# A nanobody against a GIY-YIG domain-containing protein

The starting design is a nanobody (VHH) whose three CDR loops sit across strands and helices of a GIY-YIG domain-containing protein from a Marinimicrobia bacterium.

Target sequence: MNSWFVYLLVTEEGQTYVGATVDPDRRLRQHNGLIVGGARATAARVGQGLVWRRMCYVSGFPDNHAALQFEWRWKSLSRKKDLQGLDPVSRRMEALQQLLALDRPTSRAEPYSSYEGEGPVVHWE

Starting design: EVQLVESGGGVVQPGGSLRLSCAASGFTISEYIMYWYRQAAGIERELIASISLKGLTNYVDSVKGRFTISRDNSENTMYLQMNSLRAEDTGLYYCAALPKRLRAGTPPEGNYYWGQGTLVTVSS

Predicted starting complex, target first:
Amino acid sequence: MNSWFVYLLVTEEGQTYVGATVDPDRRLRQHNGLIVGGARATAARVGQGLVWRRMCYVSGFPDNHAALQFEWRWKSLSRKKDLQGLDPVSRRMEALQQLLALDRPTSRAEPYSSYEGEGPVVHWE
Amino acid sequence: EVQLVESGGGVVQPGGSLRLSCAASGFTISEYIMYWYRQAAGIERELIASISLKGLTNYVDSVKGRFTISRDNSENTMYLQMNSLRAEDTGLYYCAALPKRLRAGTPPEGNYYWGQGTLVTVSS
């Protein structure tokens, strides 16, 4: 019934946010302060006059647990030392590619091959 | 039949400018996220700039403010304007294209179409 998505938001100044949701379009409106329910970090940037745009979203998760594991690992990989020479957006993009190349997001996660359908699929915008 | 062909590389003095082109055939660049990478001798290929399907640009810190990525969908060509060139910008510059839809499990480099590269040399 509810499909879960993991998404990457960026601003024109290069700030990033990774999150998970069942409704990426509504969630984007929340982050931009157009409706209630955003996040403190994204609201701060809206208060500075910045606008969040979705750069991509990832579909194909069997449930919210799988989406949250993927989200967590994406954030974790983005912080790795080998990516520290990159700006925030490039860190997120490289981390995502590394995450897609693994067989599963975390050691306790089900492998992507066990998901019904295609597994995680990235949709760049 | 898919091809990316870089051009515009050359020899330039520090502080100079070059404009690189990446002409695509066999696909439409408006359906791809487009990248510039560079590779200096003895170093792994590094991402330097990207442009998304909707035109959002991104740069690594070492080139931000000096390089500008752009594309012309009507000519199916991506560009990199390089200003204020430095010796450390010397290297082989590749364009790459990533499909707007990617599946997990594919090795990262296997998801890209790559050009052959164009050489930029910044020297006195």

Numbering is sequential along each chain and follows no antibody scheme. CDR3 runs beside the target's C-terminal strand, making backbone hydrogen bonds to Pro120, Val122 and Trp124. CDR1 rests against target Met93 and Trp124, while CDR2 reaches from target Glu125 past Val10 and Arg53 to Asp87.

All structures and binding effects here come from computation, not experiment. Each trial makes one edit to the template, the best design so far.

## CDR3 along the C-terminal strand

Trial 1 makes the edit Leu102→Phe. The leucine lies against target Trp124 and bonds backbone to backbone with Val122. Binding-wise, the variant is predicted to be impaired. It has no reliable docked position, perhaps because the aromatic ring is too bulky beside the strand.

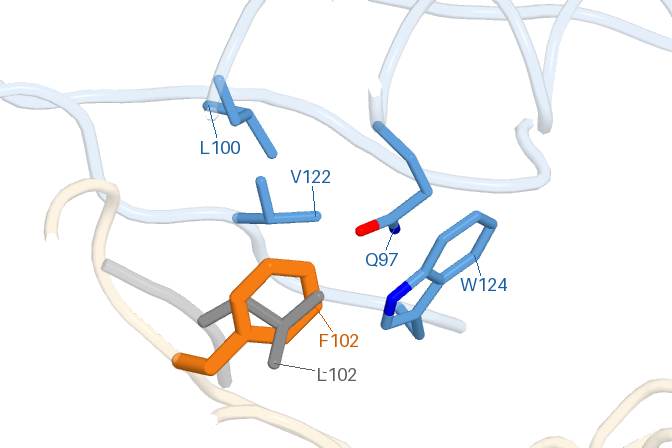
Leu102→Phe, with the old side chain gray, the new one orange, and target Gln97, Leu100, Val122 and Trp124 blue. In every panel, a dashed line is a polar contact in that particular model; the discussion ignores those that don't recur across predictions.

Trial 2, Arg101→Ile, replaces an arginine that forms a salt bridge with target Glu118 and touches Val121 and His123. Here is the call: predicted binding is flat. Isoleucine keeps only the His123 contact. Elsewhere, binder Leu53 leaves target Trp124, while binder Arg103 gains contact with Val121, which may partly compensate. The template keeps Arg101.

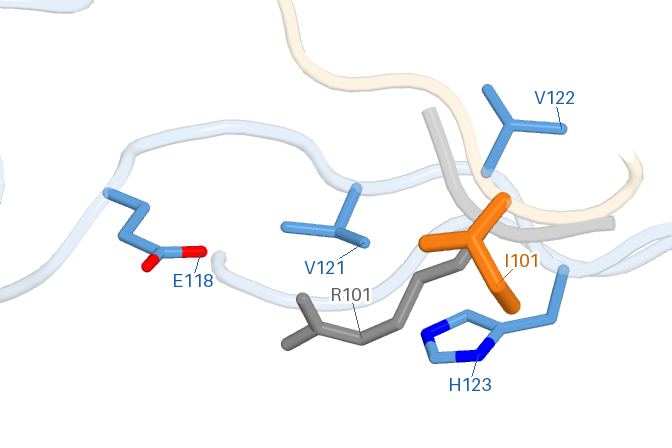
Arg101→Ile beside target Glu118, Val121, Val122 and His123.

## The helical face and the neighbouring strand

Trial 3 tests Asn58→Ala in CDR2, where asparagine hydrogen-bonds to target Asp87 and Ser90 and rests on Val89. The edit is expected to impair binding. The binder's placement becomes uncertain, plausibly because a methyl group cannot replace the amide's hydrogen bonds.

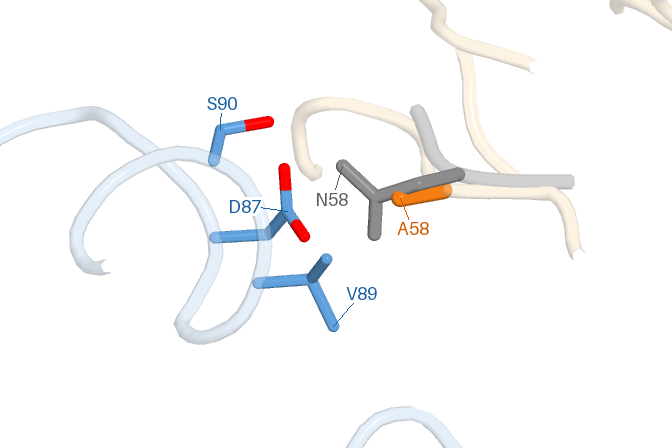
Asn58→Ala beside target Asp87, Val89 and Ser90.

Trial 4, Tyr35→Ala, removes a CDR1 ring that leans on target Met93. For the complex, this is predicted to be an affinity-neutral change. The ring may contribute little, though the variant's pose is too uncertain for contacts to explain the result. Tyr35 stays.

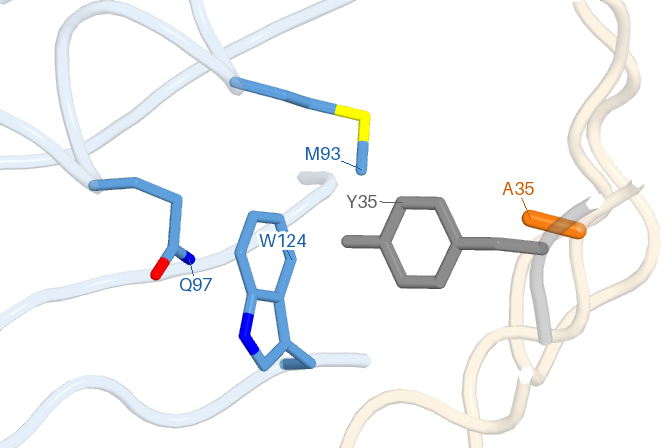
Tyr35→Ala near target Met93, Gln97 and Trp124.

Trial 5 makes Leu102→Lys, at the CDR3 residue that meets target Val122 and Trp124. The binder is expected to end up binding worse. No dependable pose emerges; a charged amine may be costly in these largely nonpolar surroundings.

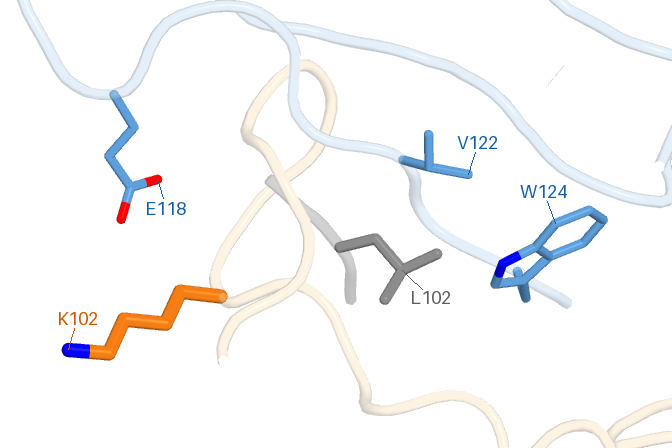
Leu102→Lys, laid onto the template's pose, with target Glu118, Val122 and Trp124.

Trial 6, Tyr59→Leu, changes a CDR2 residue that only grazes target Asp87. With this edit, the binder's modelled hold on the target tightens. Leucine makes no lasting contact with the target, so direct contacts do not explain the gain. Leu59 joins the template.

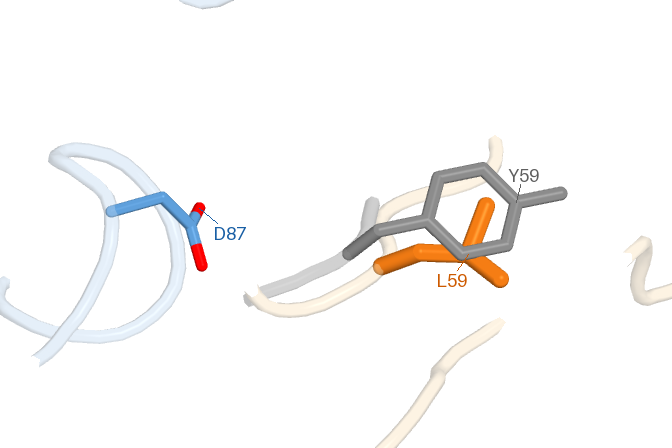
Tyr59→Leu near target Asp87.

Trial 7 tests Asn58→Leu next door. In this template, the asparagine hydrogen-bonds to target Asp87 and touches Val89. In binding terms, the variant is computed to be impaired, and its placement is unclear. Leucine is close to asparagine in size but, like alanine, is nonpolar, which suggests that hydrogen bonding is what matters here.

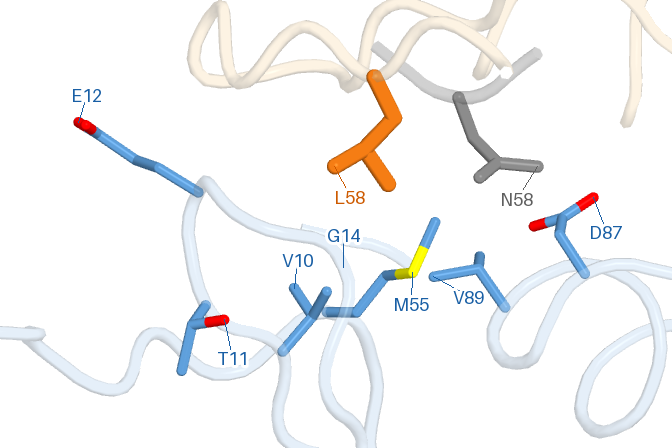
Asn58→Leu amid target residues including Val10, Met55, Asp87 and Val89.

Trial 8 makes Leu102→Ile in CDR3, where the template's leucine pairs its backbone with target Val122. The prediction for this edit is that binding is up. The backbone pairing persists, and binder Arg103 gains a hydrogen bond to the backbone of target Glu118. Isoleucine branches close to the main chain and favors extended conformations, so it may steady the loop without phenylalanine's bulk or lysine's charge. Ile102 is carried forward.

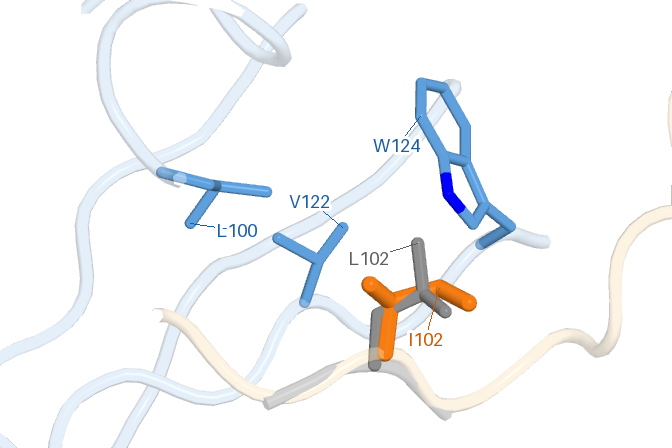
Leu102→Ile beside target Leu100, Val122 and Trp124.

## Around target Met93, Glu118 and Val10

Trial 9, Tyr35→Val, puts a small branched side chain in place of the ring on target Met93. It is predicted to make no difference to binding. Valine has no steady contact with the target, suggesting, as alanine does, that this packing is dispensable. The template is unchanged.

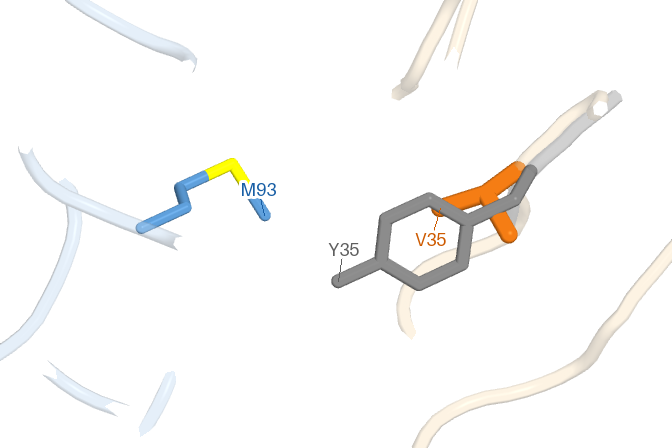
Tyr35→Val near target Met93.

Trial 10 applies Arg101→Ile to the current template, whose arginine still pairs with target Glu118 and touches Val121 and His123. In this complex, the change is predicted to reduce affinity. Isoleucine again touches only His123, and binder Arg103 also loses its bond to the Glu118 backbone. The starting design has no such bond to lose, which may be why the same edit is neutral there.

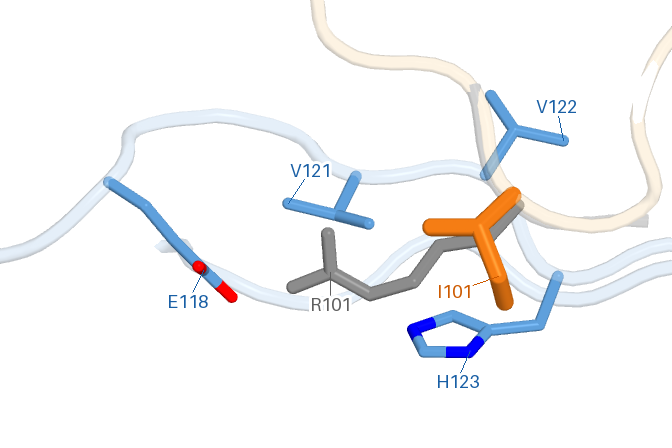
Arg101→Ile with target Glu118, Val121, Val122 and His123.

Trial 11 makes Leu56→Asp in CDR2, where leucine nestles against target Val10, Arg53 and Met55. The binder is expected to end up binding far worse, and no convincing pose remains. Although Arg53 might seem a partner for aspartate, this patch likely rewards nonpolar packing, and stripping water from a carboxylate is expensive.

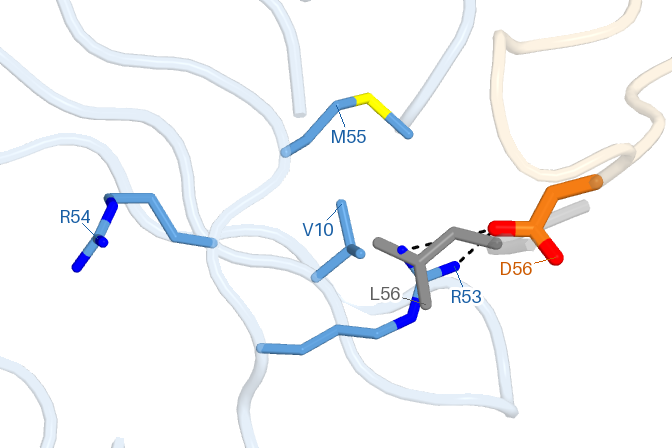
Leu56→Asp beside target Val10, Arg53, Arg54 and Met55.

Trial 12, Tyr35→Trp, enlarges the ring against target Met93. With it, the binder's predicted hold loosens. Tryptophan still touches Met93 and binder Ile102 gains contact with target Trp124, but binder Arg103 loses its bond to the Glu118 backbone. Since smaller residues are tolerated here, the extra bulk may be nudging CDR3 out of position.

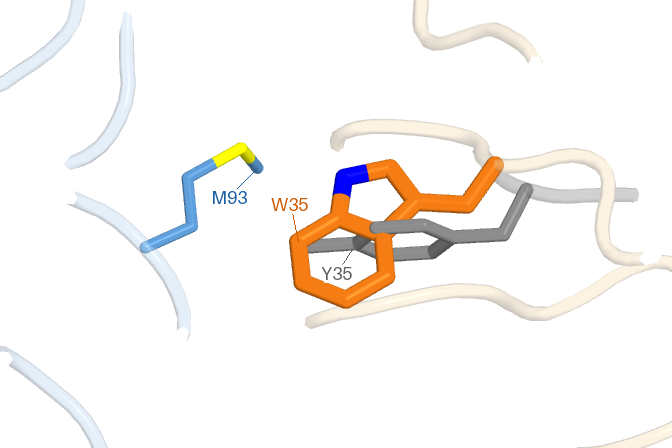
Tyr35→Trp beside target Met93.

## The loops around the target's C-terminus

Trial 13 tests Ile102→Phe, at the backbone pairing with target Val122. Binding-wise, the variant is predicted to be severely impaired, and it cannot be placed reliably. Phenylalanine fares poorly in place of either leucine or isoleucine, supporting the idea that a ring does not fit.

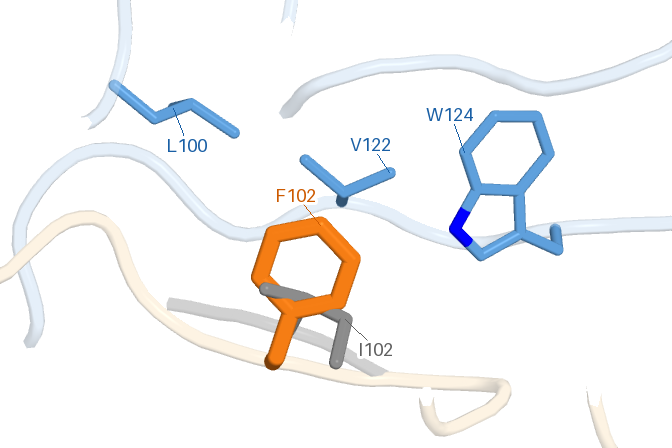
Ile102→Phe beside target Leu100, Val122 and Trp124.

Trial 14, Arg101→Gly, removes the side chain that reaches target Glu118, Val121 and His123. Here is the call: computed binding is sharply down. The variant has no well-defined pose. Glycine gives up even the packing that isoleucine retains, and its flexibility may unsettle CDR3's pairing with the strand.

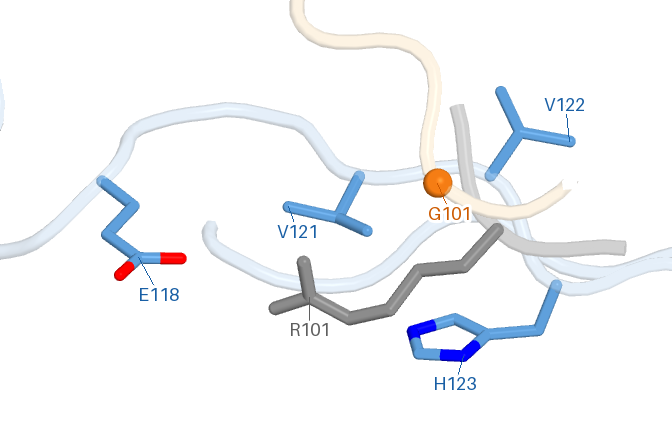
Arg101→Gly near target Glu118, Val121, Val122 and His123.

Trial 15 makes Ile33→Met in CDR1, where isoleucine touches target Trp124. The edit is predicted to improve binding, and by a large margin. Methionine touches the same tryptophan, while binder Tyr35 loses contact with target Met93. The contacts alone do not explain the gain, though a longer, flexible side chain may fit the indole ring more closely. Met33 enters the template.

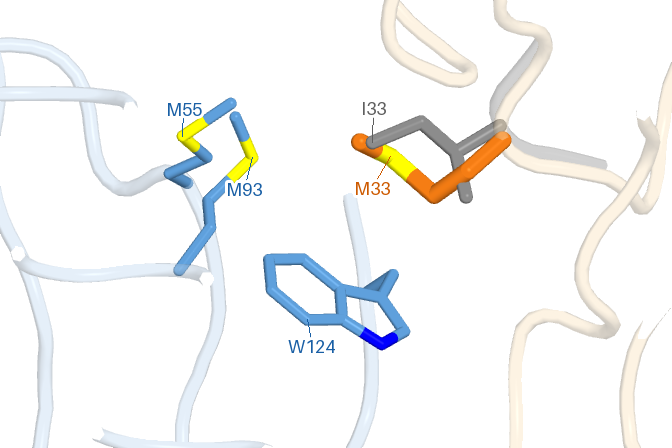
Ile33→Met among target Met55, Met93 and Trp124.

Trial 16, Leu53→Met, alters a CDR2 residue that lies against target Trp124 and Glu125 and bonds backbone to backbone with the latter. For the complex, this is modelled as an affinity-reducing change. Methionine keeps the packing but loses the hydrogen bond, so leucine's shape may position the backbone better. Leu53 stays.

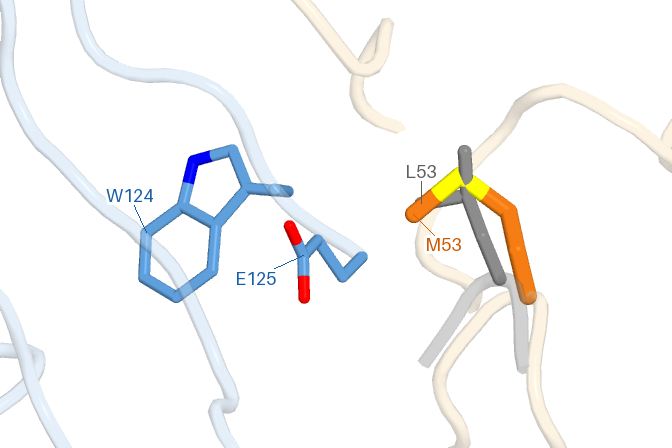
Leu53→Met beside target Trp124 and Glu125.

## The whole interface

The best design in the series carries Ile33→Met, Tyr59→Leu and Leu102→Ile. It is predicted to bind far better than the start, with a confidently modelled interface.

Final design: EVQLVESGGGVVQPGGSLRLSCAASGFTISEYMMYWYRQAAGIERELIASISLKGLTNLVDSVKGRFTISRDNSENTMYLQMNSLRAEDTGLYYCAALPKRIRAGTPPEGNYYWGQGTLVTVSS

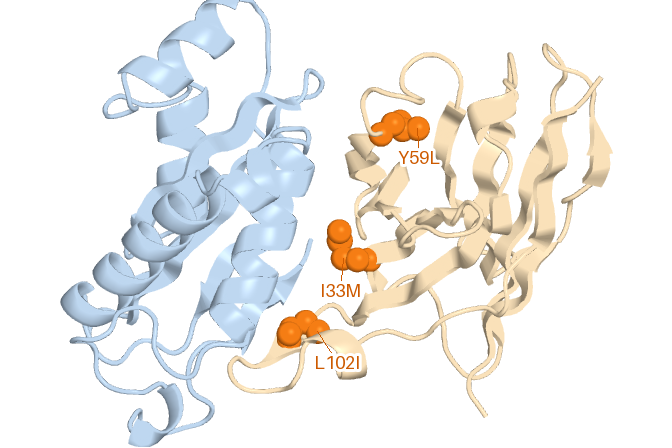
The final complex, with the target pale blue, the binder pale orange and the side chains that differ from the start as orange spheres.

The predictions favor a binder whose CDR3 backbone pairs with the target's C-terminal strand while its Met33, Leu53 and Leu98 gather around target Trp124. On the binder, position 102 does best with isoleucine, compact and nonpolar, and position 101 with arginine, which reaches target Glu118. Methionine is strongly preferred to isoleucine at 33, yet leucine is preferred to methionine at 53. CDR2 is best served by hydrophobic Leu56 against target Val10, Arg53 and Met55, and by polar Asn58 facing target Asp87 and Ser90. Leucine is favored at binder position 59, apparently indirectly.

Binder position 35 tolerates smaller side chains, but not tryptophan. The predictions also argue against phenylalanine or lysine at 102, glycine at 101 (or isoleucine, once Leu59 and Ile102 are present), aspartate at 56, and nonpolar replacements at 58.